User: How can a small protein grip a surface where greasy leucine, methionine and phenylalanine side chains lie among charged groups and open loop backbone? That is the problem at this site on a ParB-like nuclease domain-containing protein from Chryseobacterium.

The target is: MVREATVGQAKNWISTELGMQSVKAIDDIAGKLAKNDPFVFSQPIKVVQAEGKTFILNGHHRIEAAIKMGYEGSIPYQRIPASQISQHSGFSNISELLKAFGH

The starting 87-residue minibinder is: SNKMRKEFEKEVEDHGYSIYSFLFFLLAIGVDVDEFLKKVNEKKNIKEAAEFAIKVLEEAEKKASPFLKKYIEEWKKFMEKIKKEAQ

Predicted starting complex, target first:
């Protein structure tokens, strides 16, 4: 089931991919959003919700770009069940993810 | 005025990495991002802003999981480079 979020909601989501992101990579996506490129969000953002927090399993670059350029459209996302996160992330289970982020 | 905050953000991006990547990292390790940016804006220059960022990362590292410590060290090295080159 695909859900919709705003930048205001997504700005509080926690990325599970914490590497330092190239400014060029983010600006390229932001430029596509400014041109209404339909492929930026053709695949939904994937998240998991646990302990009152939303963790981004896939799509952090697109969220970061959307926030940077002040995207006013809808951000499609899919909520992954906690039991399935090993299929969508580098974590074996939700307990491992929570422990890694100090929860 | 947000002059120093904007200068710090530009300095980070002039070194090739997204300032939003850093701010989201601060969120992930439990730092109050709005308060962080307010204090950055109170610094006199880029060197002092980078020093402040390093102190914030060092404080967070004391209680960080091994997973988070790896990324904290990467951001600390980056901020040390900014501090050094601000001279």
């Amino acid at each position: 089931m695909v859900r919709e979020a705003t930048v205001g909601q997504a700005k509080n989501w926690i990325s599970t991919e914490l590497g330092m992101q190239s400014v060029k990579a983010i600006d390229d996506i932001a430029g596509k959003l400014a041109k209404n490129d339909p492929f930026v969000f053709s695949q939904p953002i994937k998240v998991v919700q646990a302990e009152g927090k939303t963790f981004i399993l896939n799509g952090h670059h697109r969220i970061e770009a959307a926030i940077k350029m002040g995207y006013e459209g809808s951000i499609p996302y899919q909520r992954i069940p906690a039991s399935q996160i090993s299929q969508h992330s580098g974590f074996s289970n939700i307990s491992e993810l929570l422990k890694a982020f100090g929860h | 005025s947000n002059k120093m905050r904007k200068e710090f953000e530009k300095e980070v991006e002039d070194h090739g990495y997204s300032i939003y990547s850093f701010l989201f990292f601060l969120l992930a390790i439990g730092v109050d991002v709005d308060e962080f940016l307010k204090k950055v804006n109170e610094k006199k220059n880029i060197k002092e802003a980078a020093e402040f960022a390093i102190k914030v990362l060092e404080e967070a590292e004391k209680k960080a999981s091994p997973f988070l410590k790896k990324y904290i060290e990467e951001w600390k090295k980056f901020m040390e480079k900014i501090k050094k080159e601000a001279q």

Model: The complexes are models, and every binding outcome is predicted from them rather than measured. At the start, binder G16, S18 and S21 hydrogen-bond to the target backbone at G19, Q21 and V23. In binder helix 2, Y20 and F24 lie against the target helix bearing E64 and I67. Binder helix 5 covers target L18, M20, F91, A100 and F101. This is our first working design.

User: What happens with F25→H, S65→Q, F67→L and L68→I in the binder?

Model: Predicted affinity falls. Binder F67 reaches target L18, F91, A100 and F101, whereas leucine there finds no lasting contact, and H25 only grazes target L18. Binder I68 touches more of the patch, but Q65 loses the hydrogen bond to target A100. Any of these changes may contribute.

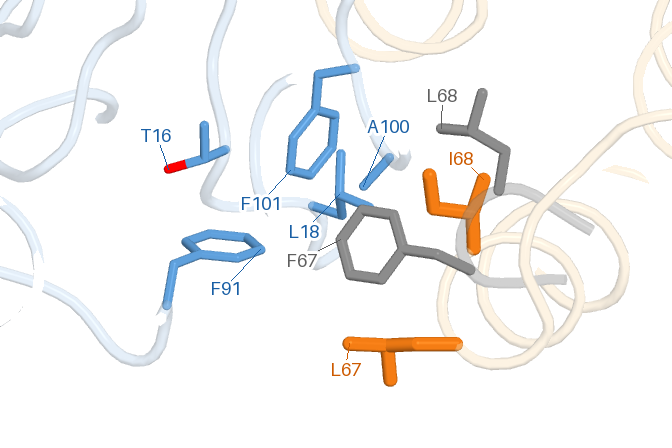
F67→L and L68→I near target L18, F91, A100 and F101, with old side chains gray, new ones orange and target residues blue. Each close-up shows one of several predicted models, with close polar atoms joined by dashes; a bond that most other predictions lack is treated as absent in the text.

User: And F24→T, F67→V, L68→W and Y71→W?

Model: This mutant is a far poorer predicted binder. Binder F24 spans target K11, H60, E64 and I67, but threonine keeps only H60, and V67 just brushes target A100. Both tryptophans add contacts, apparently too little to replace the lost rings.

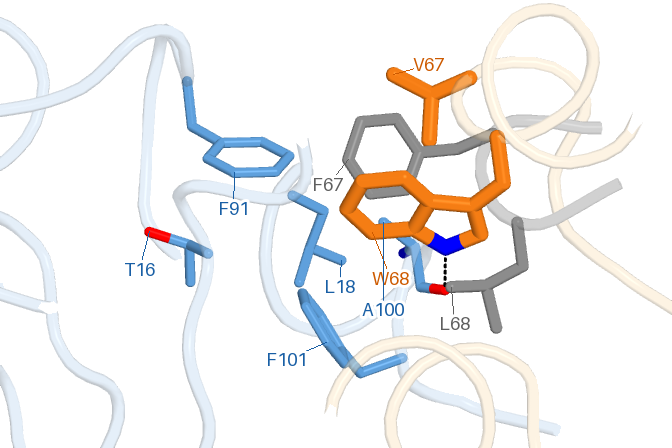
L68→W and F67→V beside target L18, F91, A100 and F101.

User: What about Y20→E, F24→E, F67→K and I72→V?

Model: Predicted affinity is much lower, and the binder shifts. The glutamates give up the aromatic packing, and E24 sits near target E64, where repulsion is likely. Binder K67 trades its hydrophobic contacts for a salt bridge to target E96 and a hydrogen bond to the G90 backbone. Position 72 has no stable contact either way.

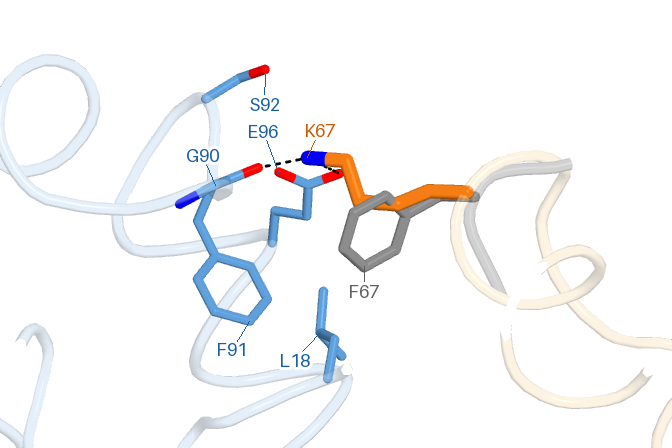
F67→K near target G90, F91 and E96, with the old binder overlaid on the new pose.

User: How do Y20→V, F24→Q, F67→I and L68→Y fare?

Model: They underperform in silico. Binder V20 and I67 keep their predecessors' partners, and Y68 adds target L18 and A100. Binder Q24, however, only skims its surroundings, making lost packing there a plausible cause.

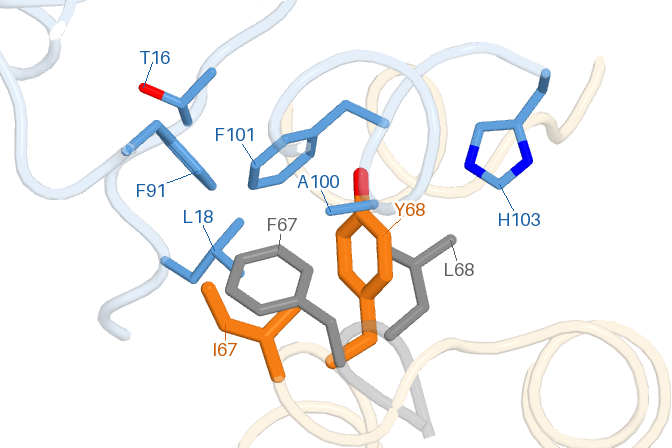
F67→I and L68→Y against target L18, F91, A100 and F101.

User: Suppose the mutations are E13→D, S21→T, A28→S and Y71→W.

Model: The predicted loss is large. Binder D13 keeps the salt bridge to target K68, and W71 adds target M20. Binder T21 gains a hydrogen bond to target E64 but loses those to the G19 and Q21 backbone, while S28 leaves target F101 to bond with the S15 backbone. No single mutation can be blamed.

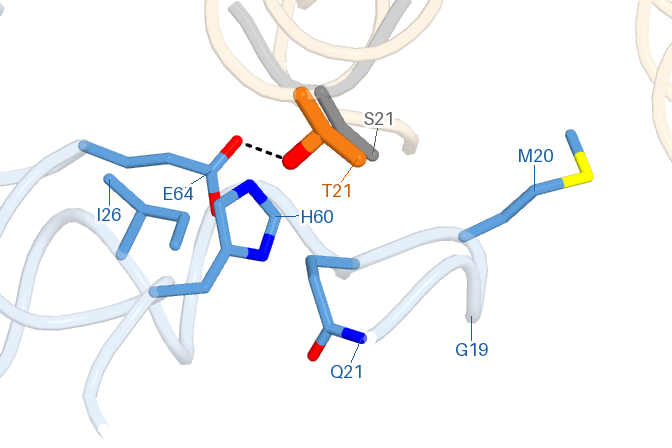
S21→T among target G19, M20, Q21 and E64.

User: What does S21→L do alone?

Model: Predicted affinity falls sharply. Leucine rests against target M20, Q21 and E64, but has no hydroxyl for serine's bonds to the target backbone. Nearby, binder S18 loses its backbone pairing with target Q21. This spot in helix 2 seems to need a very small polar residue.

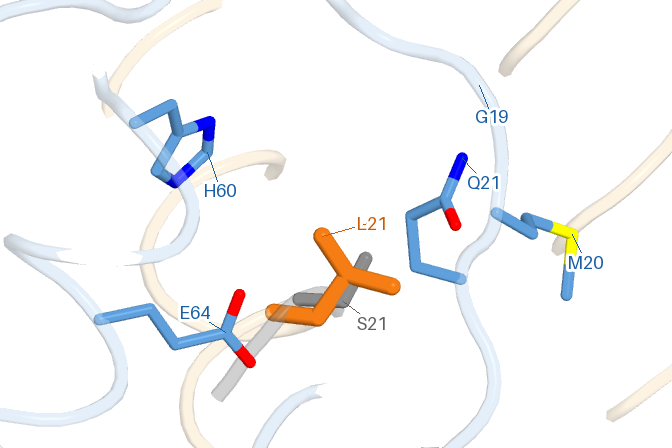
S21→L beside target G19, M20, Q21 and E64.

User: What follows from F24→I, A28→H, F67→G and F78→L?

Model: The mutant underperforms badly in silico. It has no reliable modeled placement, so contacts cannot explain the result. It does remove phenylalanines that meet target I67, F101 and M20 in the working design.

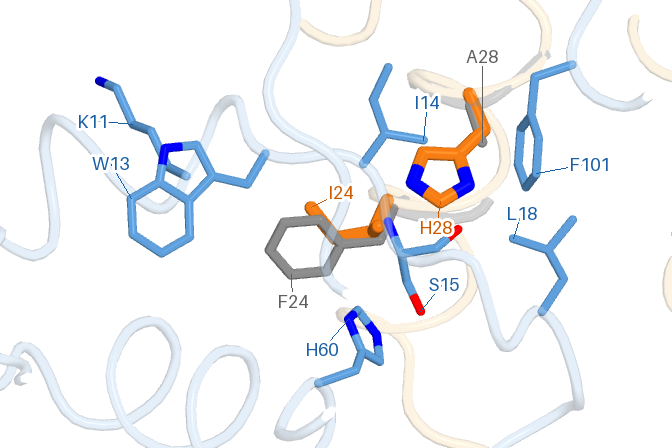
F24→I and A28→H overlaid on the earlier pose, near target K11, S15, H60 and F101.

User: And Y17→M, in the loop before helix 2?

Model: Predicted affinity is lower. Either side chain lies against target M20, though binder S21 loses its bond to target G19. A rigid ring may support this loop better, but the contacts leave the cause uncertain.

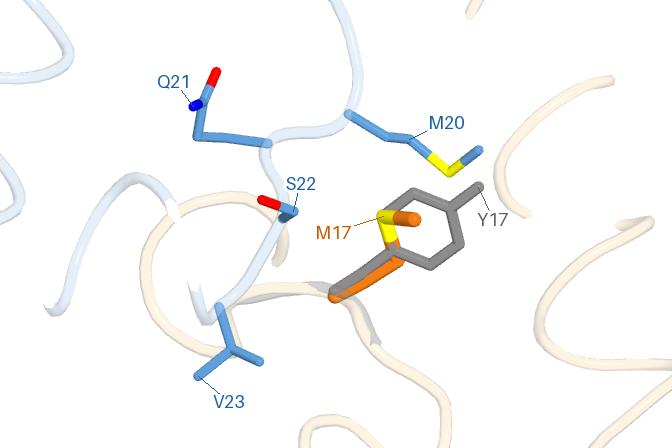
Y17→M near target M20, Q21, S22 and V23.

User: What about S65→T, in the loop before helix 5?

Model: Predicted affinity rises, and this mutant becomes the working design. Like serine, threonine touches target A100 and hydrogen-bonds to its backbone. The extra methyl might steady the loop, although the unchanged contacts do not explain the gain.

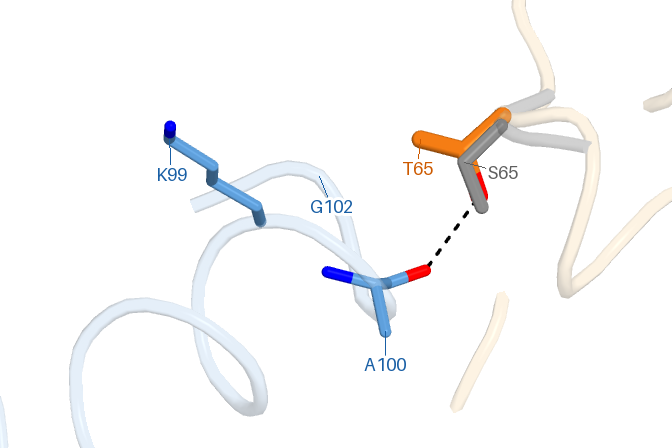
S65→T beside target K99, A100 and G102.

User: From there, how do E13→N, G16→T, S18→F and F24→R perform?

Model: They make a much poorer predicted binder. The backbone bonds from positions 16 and 18 survive, and F18 adds packing, but neutral N13 loses the salt bridge to target K68. Binder R24 bonds to the backbone of target A10 and W13 while giving up packing on K11 and I63. The new contacts apparently do not compensate.

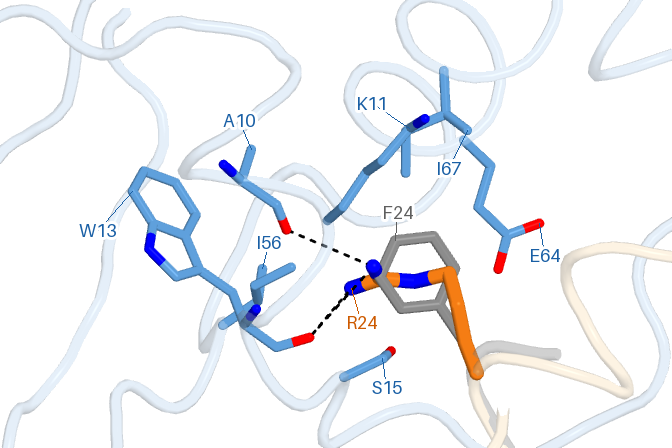
F24→R among target A10, K11, W13, E64 and I67.

User: What do F67→Y and W75→Y do?

Model: Together they outperform the working design in silico, and both are carried forward. Binder Y67 still covers target L18, F91, A100 and F101. Binder Y75 stays against target M20 and adds hydrogen bonds to the L18 and M20 backbone, a natural role for a ring bearing a hydroxyl. Binder S18 and S21 also gain bonds to target E64, though S21 loses its bond to target G19. The credit belongs to the pair.

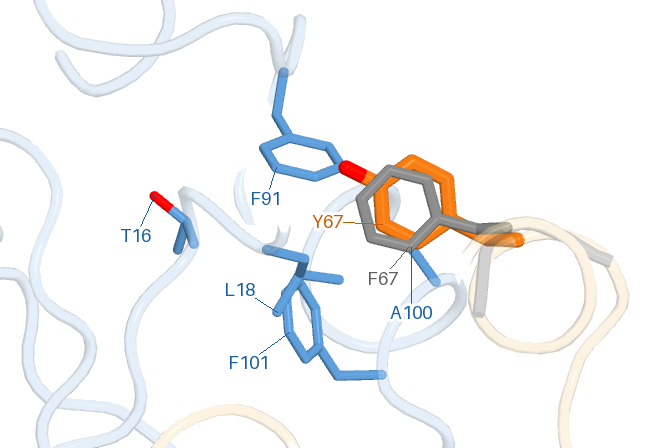
F67→Y against target T16, L18, F91, A100 and F101.

User: How about F24→V, T65→I, Y67→E and Y75→N?

Model: Predicted affinity falls steeply, and the binder moves. Binder I65 and E67 lose hold of the patch around target A100, N75 hardly reaches target M20, and V24 retains only target S15. Several anchors seem to weaken at once.

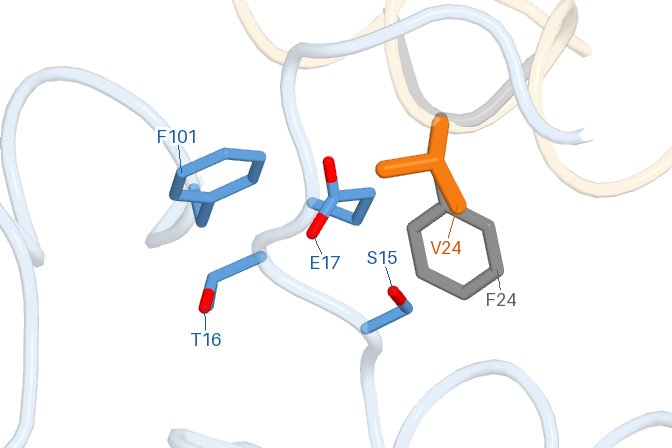
F24→V near target S15, T16 and E17, with the old binder overlaid on the new pose.

User: What is the effect of A28→S by itself?

Model: It brings a predicted loss. Alanine in helix 2 sits against target F101, while serine only brushes target I14, S15, L18 and F101. In this setting, the hydroxyl may give up water without finding a good partner.

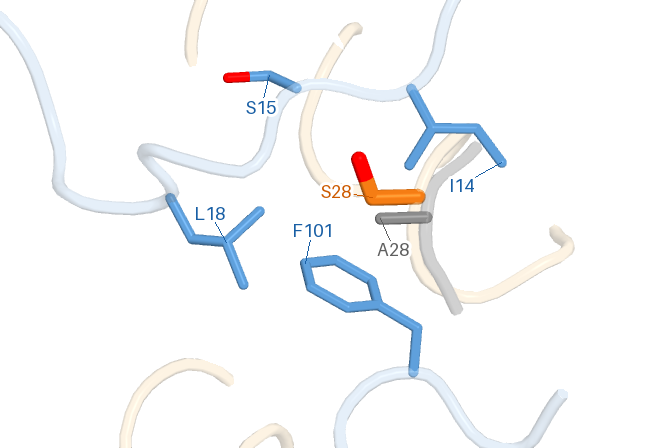
A28→S among target I14, S15, L18 and F101.

User: And Y71→H?

Model: Predicted affinity is about the same, so the working design keeps tyrosine. Histidine in helix 5 holds on to target L18 but loses G19, suggesting that the latter contact matters little.

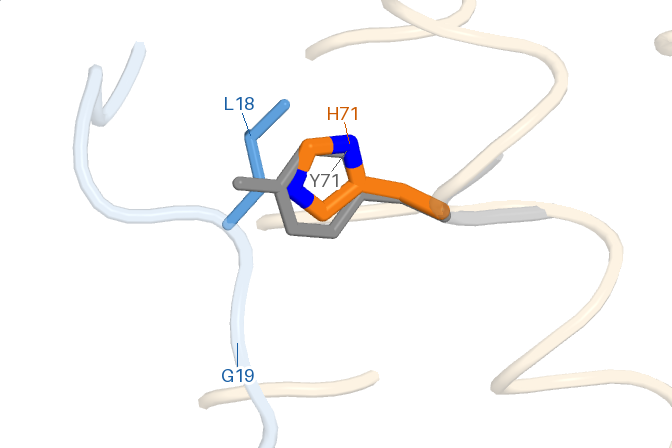
Y71→H beside target L18 and G19.

User: What comes of Y17→W, L27→D, L68→I and F78→W?

Model: Predicted affinity is far lower. Both tryptophans still meet target M20, and I68 still meets target F101, but D27 loses leucine's contact with target N12. Binder F24 and A28 also shed packing. Added charge or bulk may unsettle helix 2.

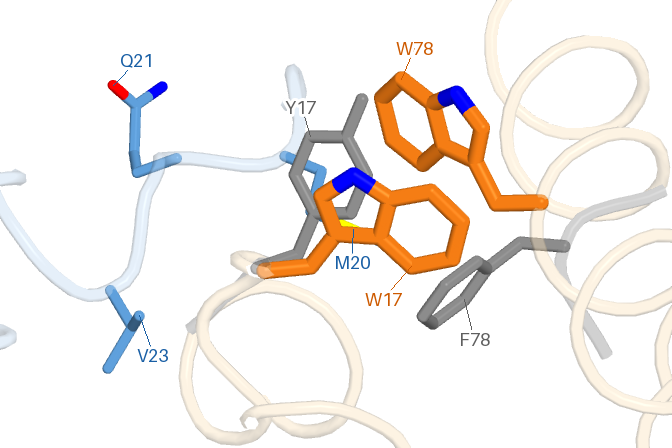
Y17→W and F78→W near target M20, Q21 and V23.

User: How does Y67→K with L68→V compare?

Model: It underperforms by a wide margin in silico. Binder V68 keeps target F101 and adds A100. Binder K67 forms a salt bridge with target E96 and bonds to the G90 backbone, but of the ring's partners retains only F91. An ion pair is probably a poor substitute for covering this hydrophobic patch.

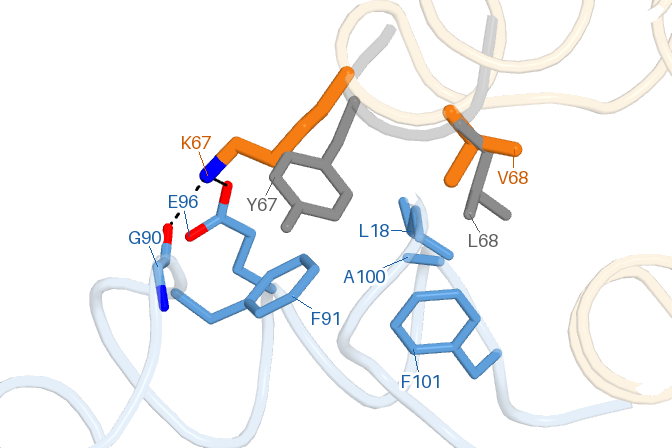
Y67→K and L68→V near target F91, E96, A100 and F101, with the old binder overlaid on the new pose.

User: What about Y20→L, F25→L, A28→S and Y71→H?

Model: This mutant is a better predicted binder and becomes the working design. Binder L20 keeps tyrosine's contacts with target E64, I67 and K68. Around target L18, binder L25 draws back, H71 stays in touch, and S28 now packs against it as well as target F101. Binder Y67 gains a bond to the target T16 backbone. Alone, A28→S is a predicted loss and Y71→H is neutral, so the gain presumably comes from the leucines or from the combination.

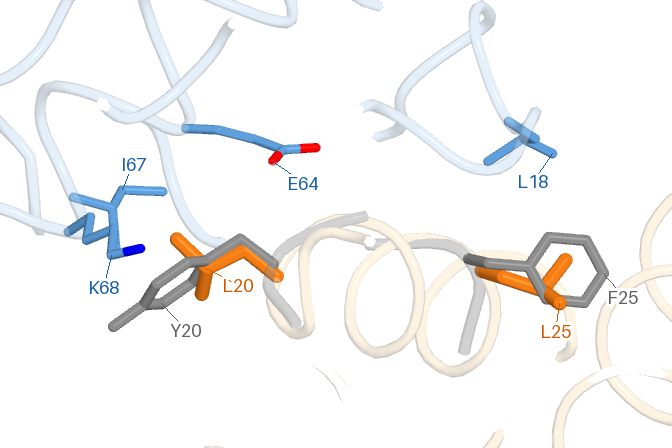
Y20→L and F25→L with target L18, E64, I67 and K68.

User: And L25→W?

Model: That gives a large predicted loss. Tryptophan restores packing on target L18, but binder S18 loses its packing on target Q21 and its bond to E64, and binder L27 parts from target N12. The bulky ring probably disturbs its neighbors.

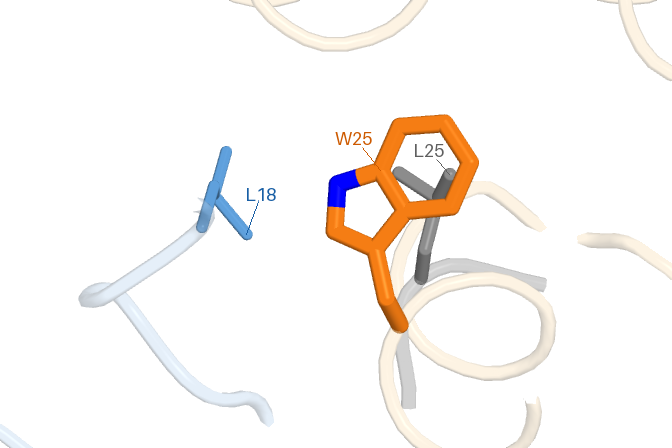
L25→W beside target L18.

User: Which design is best overall?

Model: It is the working design carrying Y20→L, F25→L, A28→S, S65→T, F67→Y, Y71→H and W75→Y. Its predicted affinity is far higher than the starting design's, and its interface is modeled with confidence.

Its sequence is: SNKMRKEFEKEVEDHGYSILSFLFLLLSIGVDVDEFLKKVNEKKNIKEAAEFAIKVLEEAEKKATPYLKKHIEEYKKFMEKIKKEAQ

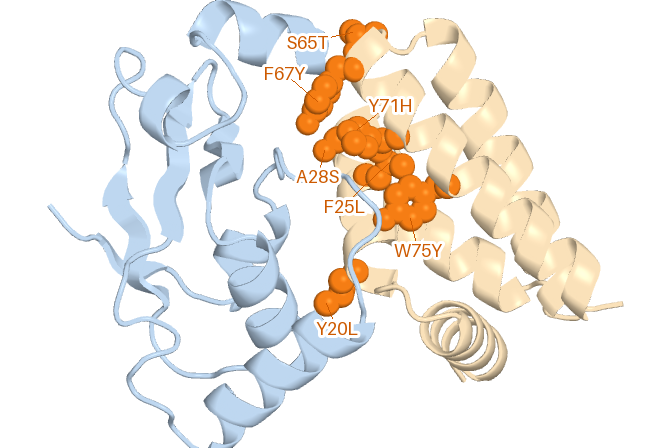
The final complex, with the target pale blue, the binder pale orange and side chains that differ from the start as orange spheres.

User: What does this target want from a binder?

Model: The predictions favor hydrophobic anchors around a compact polar center. Binder F24 spans target K11, S15, H60, E64 and I67, while an aromatic residue at binder position 67 covers target F91, A100 and F101, helped by L68. Every mutant lacking either ring does worse, although each also carries other mutations.

In the center, the models favor backbone pairing of binder G16 and S18 with target V23 and Q21, and a small serine at binder position 21 bonding to target E64. Around it, they favor binder T65 at target A100, and the rings of binder Y17, Y75 and F78 on target M20. Binder E13 supplies a negative charge for target K68. Leucine serves at binder positions 20 and 25, tyrosine or histidine at 71, and a small residue at 28, where the value of serine appears to depend on its neighbors.

The predictions argue against leucine at binder position 21, tryptophan at 25, methionine at 17, and small or charged replacements for the anchors at 24 and 67. They also caution that a new contact can come at the cost of others nearby.